A phenylalanine on a loop of HypA, the hydrogenase maturation factor from Bacillota, offers its aromatic ring to the first helix of an 81-residue minibinder. Nothing here is measured in a lab: the structures are predicted, and every effect is judged by computation.

The target sequence: MHELSLMQGVVNLLRKSASENNVKRITKVLLVVGEMTMAVPDALQFAFESFKEEELFRDAVLEIRMEPVRGECRDCHRSFDIKDFVFLCPFCSGPNVKVASGRDLYIDYYEGD

The starting binder: QIVYINQPFKSELALDLIELFNAHNVLIYKLAKSEDKKELIQELREVIEEIRELMKQLSPENRKKVEKLMDRAEEIIEKLQ

Here is the predicted structure of the unmutated complex.
């Protein structure tokens, strides 16, 4: 499952960081999810529940913020929302569009003790 | 305590789709400007097939959005043949 694979990566980062910072129990995770990841928030929440048997995550609440896909035209340098995965510049109709945001997934922060 | 990570990690599915969507759009653009369309049509069909394979990993909602994009690409190919 795509969302389970993404969540495994998130959990691995949380484990490493919690160990490095002597955090024994995580109570909140703020996850920022780019829409281009194609991840469904409810599926990510479901995947996270499977890790709560581990003491570190037992009491954790996962909060998800979705980030829209934004493009920048390499020809005219204007920025815009990429809607329905149409990678065409709405200003010059060119196909030279880079994804400026909404591509990645990252942990903003977590809270714990 | 609050711990900030702010270290992105990349979805391989997202990277593959971005590459394929860019290739798709570049090929559509070239088809509109080229006199010799045969090789470009074949390249576009190959990109569409790769996108359709990745669509199997998408939610029903996202699959529908990508399907709409692919249907439009196939209509363009039909008009050029």
């Amino acid at each position: 499952m795509h969302e389970l694979s993404l969540m495994q990566g998130v959990v691995n980062l949380l484990r490493k960081s919690a160990s490095e910072n002597n955090v024994k129990r995580i109570t909140k995770v703020l996850l920022v999810v780019g829409e281009m990841t194609m991840a469904v928030p409810d599926a990510l929440q479901f995947a996270f529940e499977s890790f709560k048997e581990e003491e570190l995550f037992r009491d954790a609440v996962l909060e998800i913020r979705m980030e829209p896909v934004r493009g920048e035209c390499r020809d005219c340098h204007r920025s815009f929302d990429i809607k329905d995965f149409v990678f065409l510049c709405p200003f010059c109709s060119g196909p030279n569009v880079k994804v400026a945001s909404g591509r990645d997934l990252y942990i903003d922060y977590y809270e714990g003790d | 305590q609050i711990v900030y990570i702010n270290q992105p990690f990349k979805s391989e599915l997202a990277l593959d789709l971005i590459e394929l969507f860019n290739a798709h759009n570049v090929l559509i653009y070239k088809l509109a400007k080229s006199e010799d369309k045969k090789e470009l049509i074949q390249e576009l069909r190959e990109v569409i097939e790769e996108i359709r394979e990745l669509m199997k990993q998408l939610s029903p909602e996202n699959r529908k959005k990508v399907e709409k994009l692919m249907d439009r690409a196939e209509e363009i190919i039909e008009k050029l043949q």

That ring is target F87. With target M36, F85 and V99 it forms a hydrophobic surface under the binder's first helix, which continues toward target P95. Alongside, the binder's N-terminal strand and the loop after it make backbone hydrogen bonds with the target stretch from L105 to G112, while the third helix rests near target M38 and F85. Each mutant is made from the working design, the best so far, and compared with it. All replacements are in the binder.

The first mutant, P8A, is predicted to be as effective a binder as the starting design. Position 8 lies in the loop between the strand and the first helix, and alanine leans on target D104 just as proline does. Nearby, binder N6 loses its backbone hydrogen bond to target I107 while binder Q7 picks up target L13. The loop apparently manages without proline's rigidity, but there is no gain, so P8 stays.

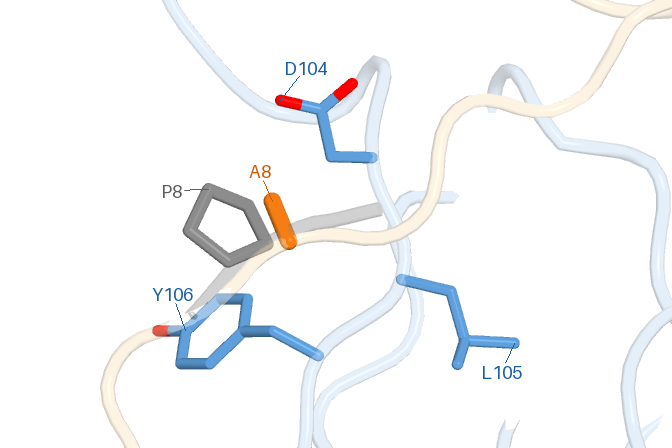
P8A beside target D104, L105 and Y106, with the old side chain in gray, the new one in orange and the target's residues in blue. Dashes in these pictures mark polar contacts in a single prediction; the description keeps to bonds found in a majority of the models.

Next come I2K and I5L together, and this mutant is expected to bind about as strongly as the working design. On the strand, K2 lies against target Y109 and E111 as isoleucine does, plausibly using the aliphatic stem of its side chain. L5 keeps target I107 and Y110, along with the backbone hydrogen bond to target D108. The bond from binder N6 to target I107 again drops out. Neither replacement is kept.

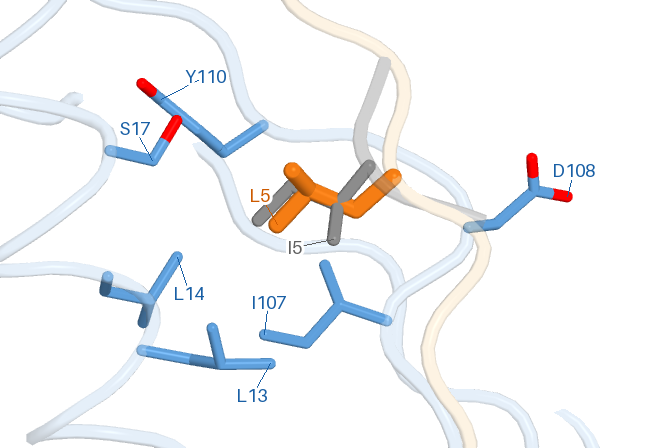
I5L with target L13, L14, S17, I107, D108 and Y110.

With Y29L applied, predicted binding is reduced. Farther along the first helix, leucine still touches target P95, but binder N22 and N25 lose their close packing against target F87. Aromatic rings stack well on proline, and my inference is that the broad tyrosine face seats this part of the helix better than a branched aliphatic group can. Y29 stays.

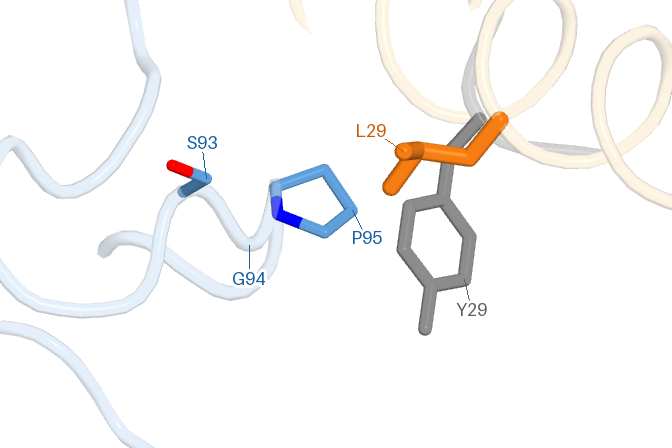
Y29L with target S93, G94 and P95.

I5L on its own gives a binder modelled as about equal to the working design. Leucine holds the original contacts and now also reaches target L13 and S17, and binder K65 forms a salt bridge with target D84. Against that, binder Q1 lets go of target N21 and V23, and N6 loses its bond to target I107. Either hydrophobic isomer seems to suit position 5, and isoleucine remains.

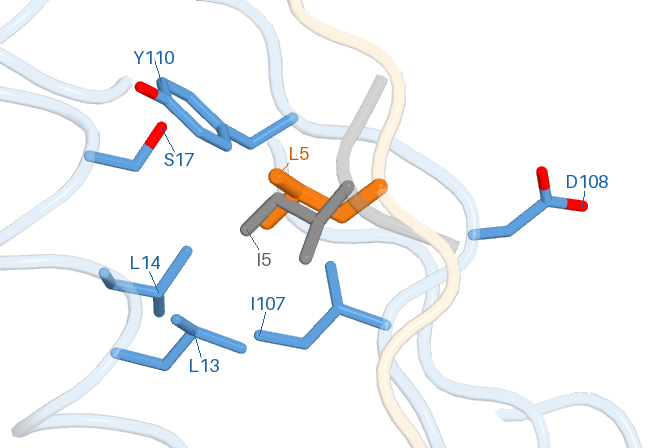
I5L among target L13, S17, I107 and Y110.

The F21Q mutant is predicted to bind far more weakly than the working design. In the middle of the first helix, phenylalanine spans target M36, F85 and F87, whereas glutamine reaches only F87. Binder L69 comes into contact with target F85, evidently without making up the loss. A polar amide is a poor match for a methionine and a pair of aromatic rings, which probably explains the size of the drop. F21 is retained.

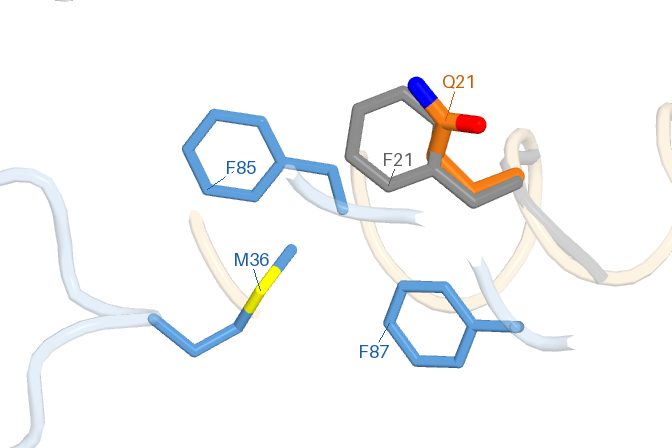
F21Q with target M36, F85 and F87.

With Y4D and I18V in place, binding is expected to be reduced. On the strand, the tyrosine rests against target Y109, while the aspartate only grazes that ring and target D108, another acid. In the helix, V18 keeps all of isoleucine's partners, target M36, F87, V99 and R103, though with a carbon less to fill the space. The lost ring, the added charge or the smaller helix residue could each be responsible. The pair is discarded.

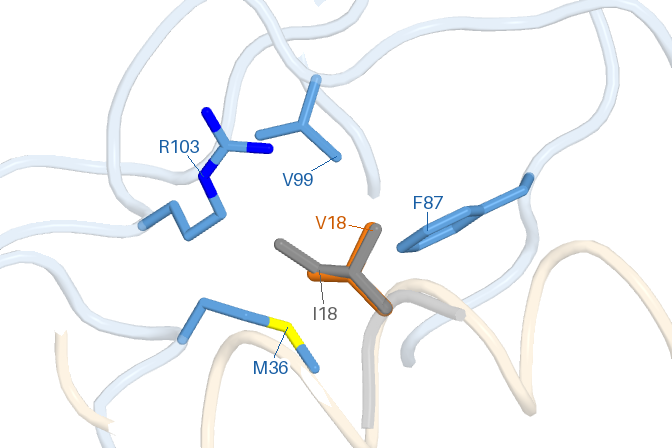
I18V with target M36, F87, V99 and R103.

As a variant of the working design, N6G is predicted to be an equally effective binder. This loop residue holds target I107 through a backbone hydrogen bond, which glycine makes just as well, so the asparagine side chain looks dispensable. Elsewhere binder L13 gains target M38, and binder N62 loses its hydrogen bond to the backbone of that methionine. The working design is unchanged.

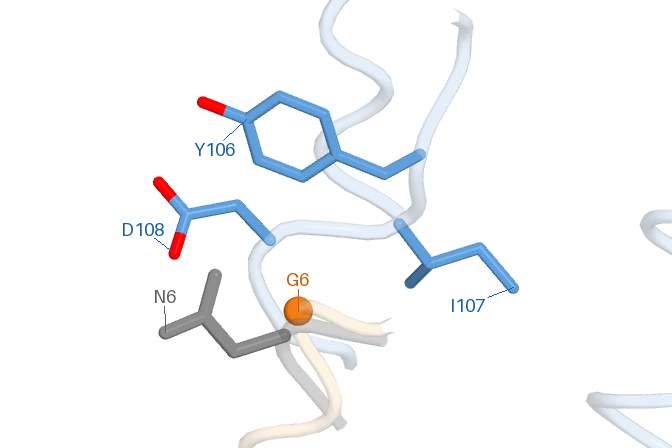
N6G alongside target Y106, I107 and D108.

Q1M likewise binds about as strongly as the working design, by prediction. At the tip of the strand, methionine cannot reproduce glutamine's hydrogen bond to the backbone of target N21, but it preserves the contact with target V23 and the backbone pairing with target G112. A side-chain bond at the end of a chain is probably worth little. Q1 stays.

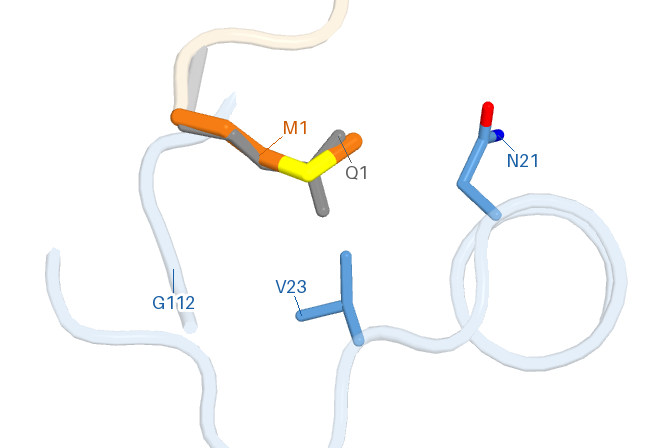
Q1M with target N21, V23 and G112.

With N22M applied, predicted binding is enhanced. Both asparagine and methionine lie against target F87, so what changes is the character of the contact: a flexible, nonpolar thioether suits an aromatic face better than an amide does. Methionine also favors a helix more, which may help. Around it, binder Y29 extends to target G94, binder L69 takes over from K65 at target F85, and binder F21 slips off target M36. This mutant becomes the working design.

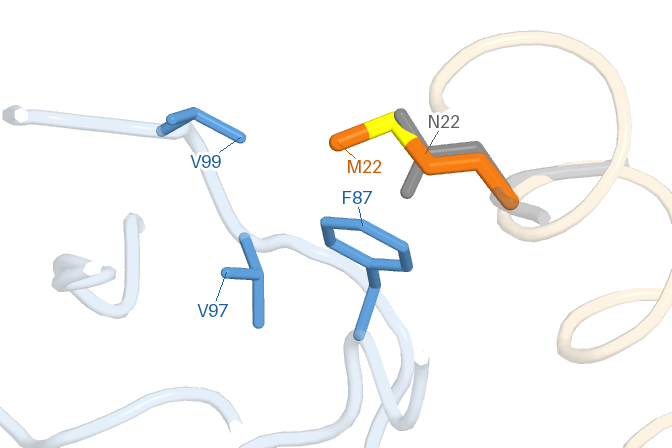
N22M with target F87, V97 and V99.

The K10E and L17A double mutant is computed to be a weaker binder than the new working design. In the loop, K10 only brushes target D104, but glutamate puts a second negative charge beside it. In the helix, leucine bridges target M36 and M38, while alanine keeps only M38. Binder N62 and L69 also lose their packing against target M38 and F85, respectively. Repulsion and a thinner hydrophobic contact are both plausible causes, and neither replacement goes forward.

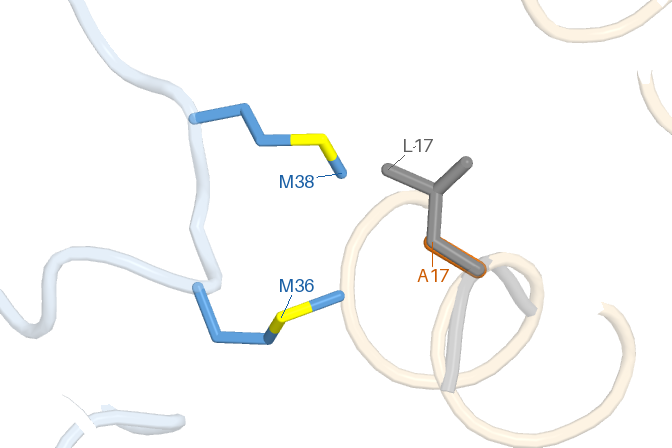
L17A with target M36 and M38.

L17H combined with I18T is predicted to bind more weakly than the working design. Histidine gives up target M38 and hardly reaches M36. Threonine keeps target F87 and R103, even adding a hydrogen bond to the arginine, but loses M36 and V99. Together they leave the target's M36 poorly covered, and I suspect the new bond cannot pay for that, though the cost cannot be divided between them. L17 and I18 both stay.

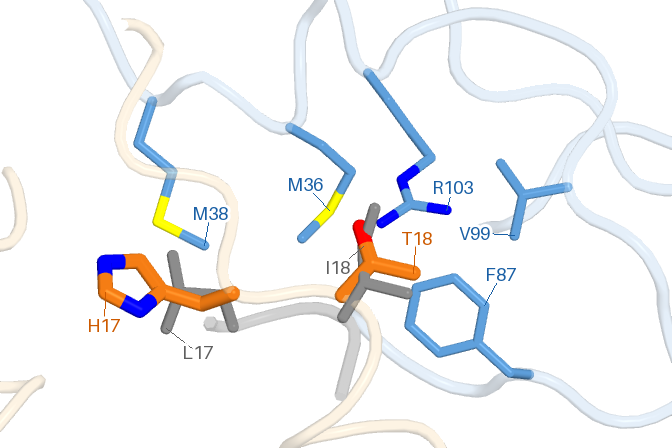
L17H and I18T with target M36, M38, F87, V99 and R103.

With N25S applied, binding is expected to be enhanced. Serine preserves asparagine's hydrogen bond to the backbone of target F87 and its contact with target L88, and it also fits against F87 itself. The shorter side chain may let the helix settle more comfortably while satisfying the same backbone group. Other contacts shift too: binder F21 regains target M36, A14 meets target T37 and K10 forms a salt bridge with target D104, while binder L17 leaves target M38 and I18 leaves target F87. S25 joins M22 in the working design.

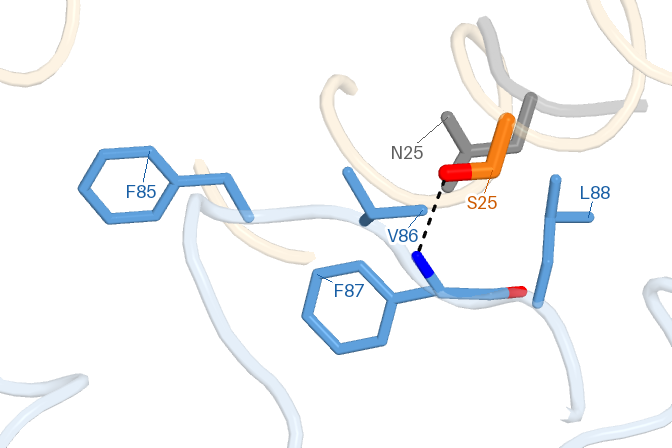
N25S with target F85, V86, F87 and L88.

The mutant carrying L15E and I18L is predicted to be a stronger binder than that working design. L15 scarcely reaches target R103, whereas glutamate forms a salt bridge with it. One turn along the helix, I18 is at this stage touching target M36 and R103, and leucine trades the arginine for target F87 and V99 while keeping M36. The division of labor makes chemical sense, with an acid facing the charge and a hydrocarbon facing the nonpolar surface, but neither is tested alone, so the credit is shared. Both are carried forward.

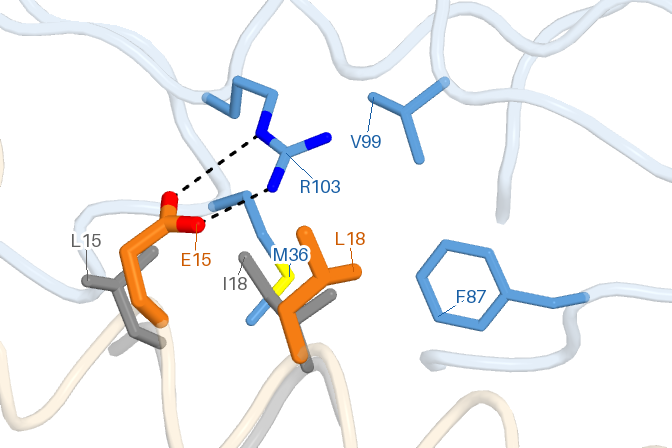
L15E and I18L with target M36, F87, V99 and R103.

E12K is modelled as binding about as strongly as the working design. Position 12, near the start of the first helix, has no lasting contact with HypA as either glutamate or lysine, which fits the indifference to a charge reversal. E12 stays.

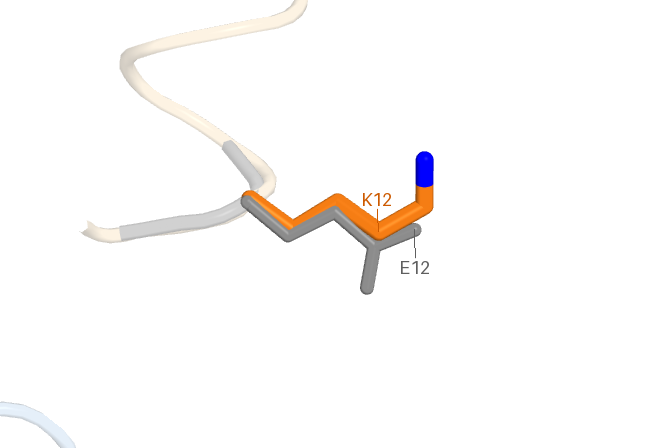
E12K, with no target residue close enough to be drawn.

With Y4P applied, predicted binding is maintained. Proline gives up the tyrosine's contact with target Y109 and only skims that residue and D108, yet the strand's backbone pairing survives. The ring at position 4 therefore seems dispensable. In hindsight, the loss with Y4D and I18V more likely reflects the aspartate's charge or the valine, although the working design has changed since then. Y4 is kept.

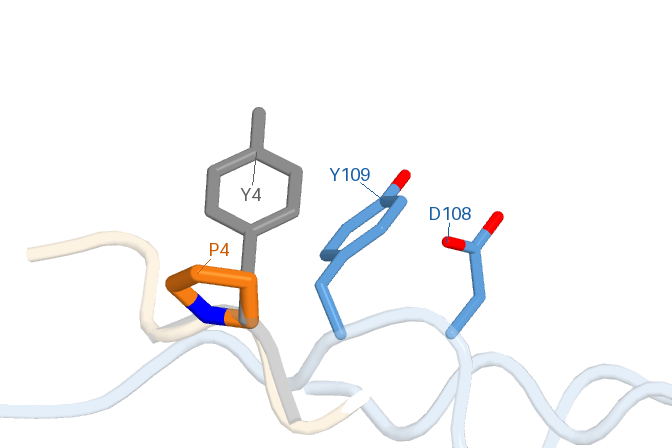
Y4P with target D108 and Y109.

As a variant of the working design, L18K is predicted to be a weaker binder. Lysine keeps target M36 but loses F87 and V99, and it brings a positive charge up to target R103. The salt bridge from binder K10 to target D104 disappears, as does the contact of binder F21 with target M36. This replacement comes alone, so it is the cleanest sign that position 18 prefers a hydrophobic side chain to a basic one. L18 stays.

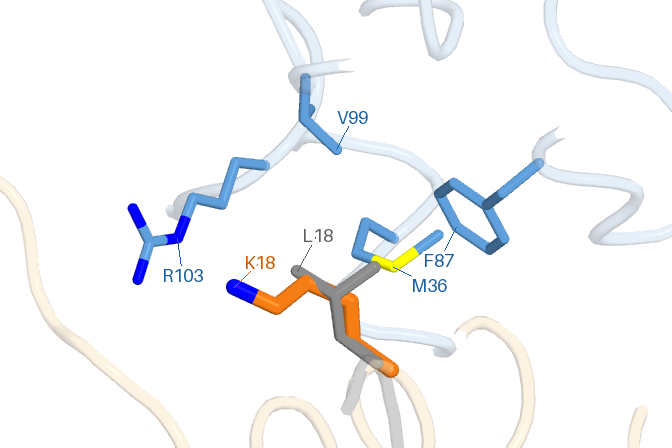
L18K with target M36, F87, V99 and R103.

The best design overall carries L15E, I18L, N22M and N25S, all in the first helix. It is predicted to bind far better than the starting design, and its interface is modelled with confidence.

Its sequence: QIVYINQPFKSELAEDLLELFMAHSVLIYKLAKSEDKKELIQELREVIEEIRELMKQLSPENRKKVEKLMDRAEEIIEKLQ

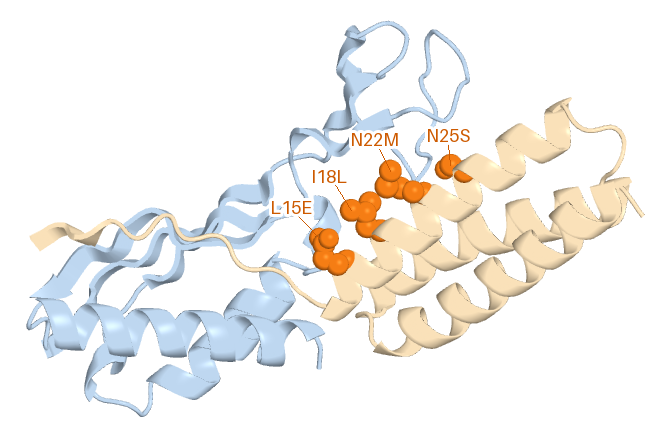
The final complex, with the target in pale blue, the binder in pale orange and the side chains that differ from the start as orange spheres.

What the predictions favor against HypA is a helix with a well-fitted hydrophobic face over target M36, F85, F87 and V99. That means phenylalanine at binder position 21, where glutamine costs the most of anything tried, with methionine at 22 and leucine at 18. A small serine at 25 suits the backbone of target F87, and tyrosine does better than leucine at 29, over target P95. At the edge of this patch, the favored design has complementary charges, binder E15 for target R103 and binder K10 for target D104, although neither effect is isolated.

The N-terminal strand and loop appear to rely largely on backbone pairing, and they tolerate the replacements tried at 1, 2, 5, 6 and 8, as well as proline at 4. The things to avoid are glutamine at 21, lysine at 18 and, more tentatively because they come in pairs, smaller or more polar residues at 17 and 18 and acids next to target D104 or D108.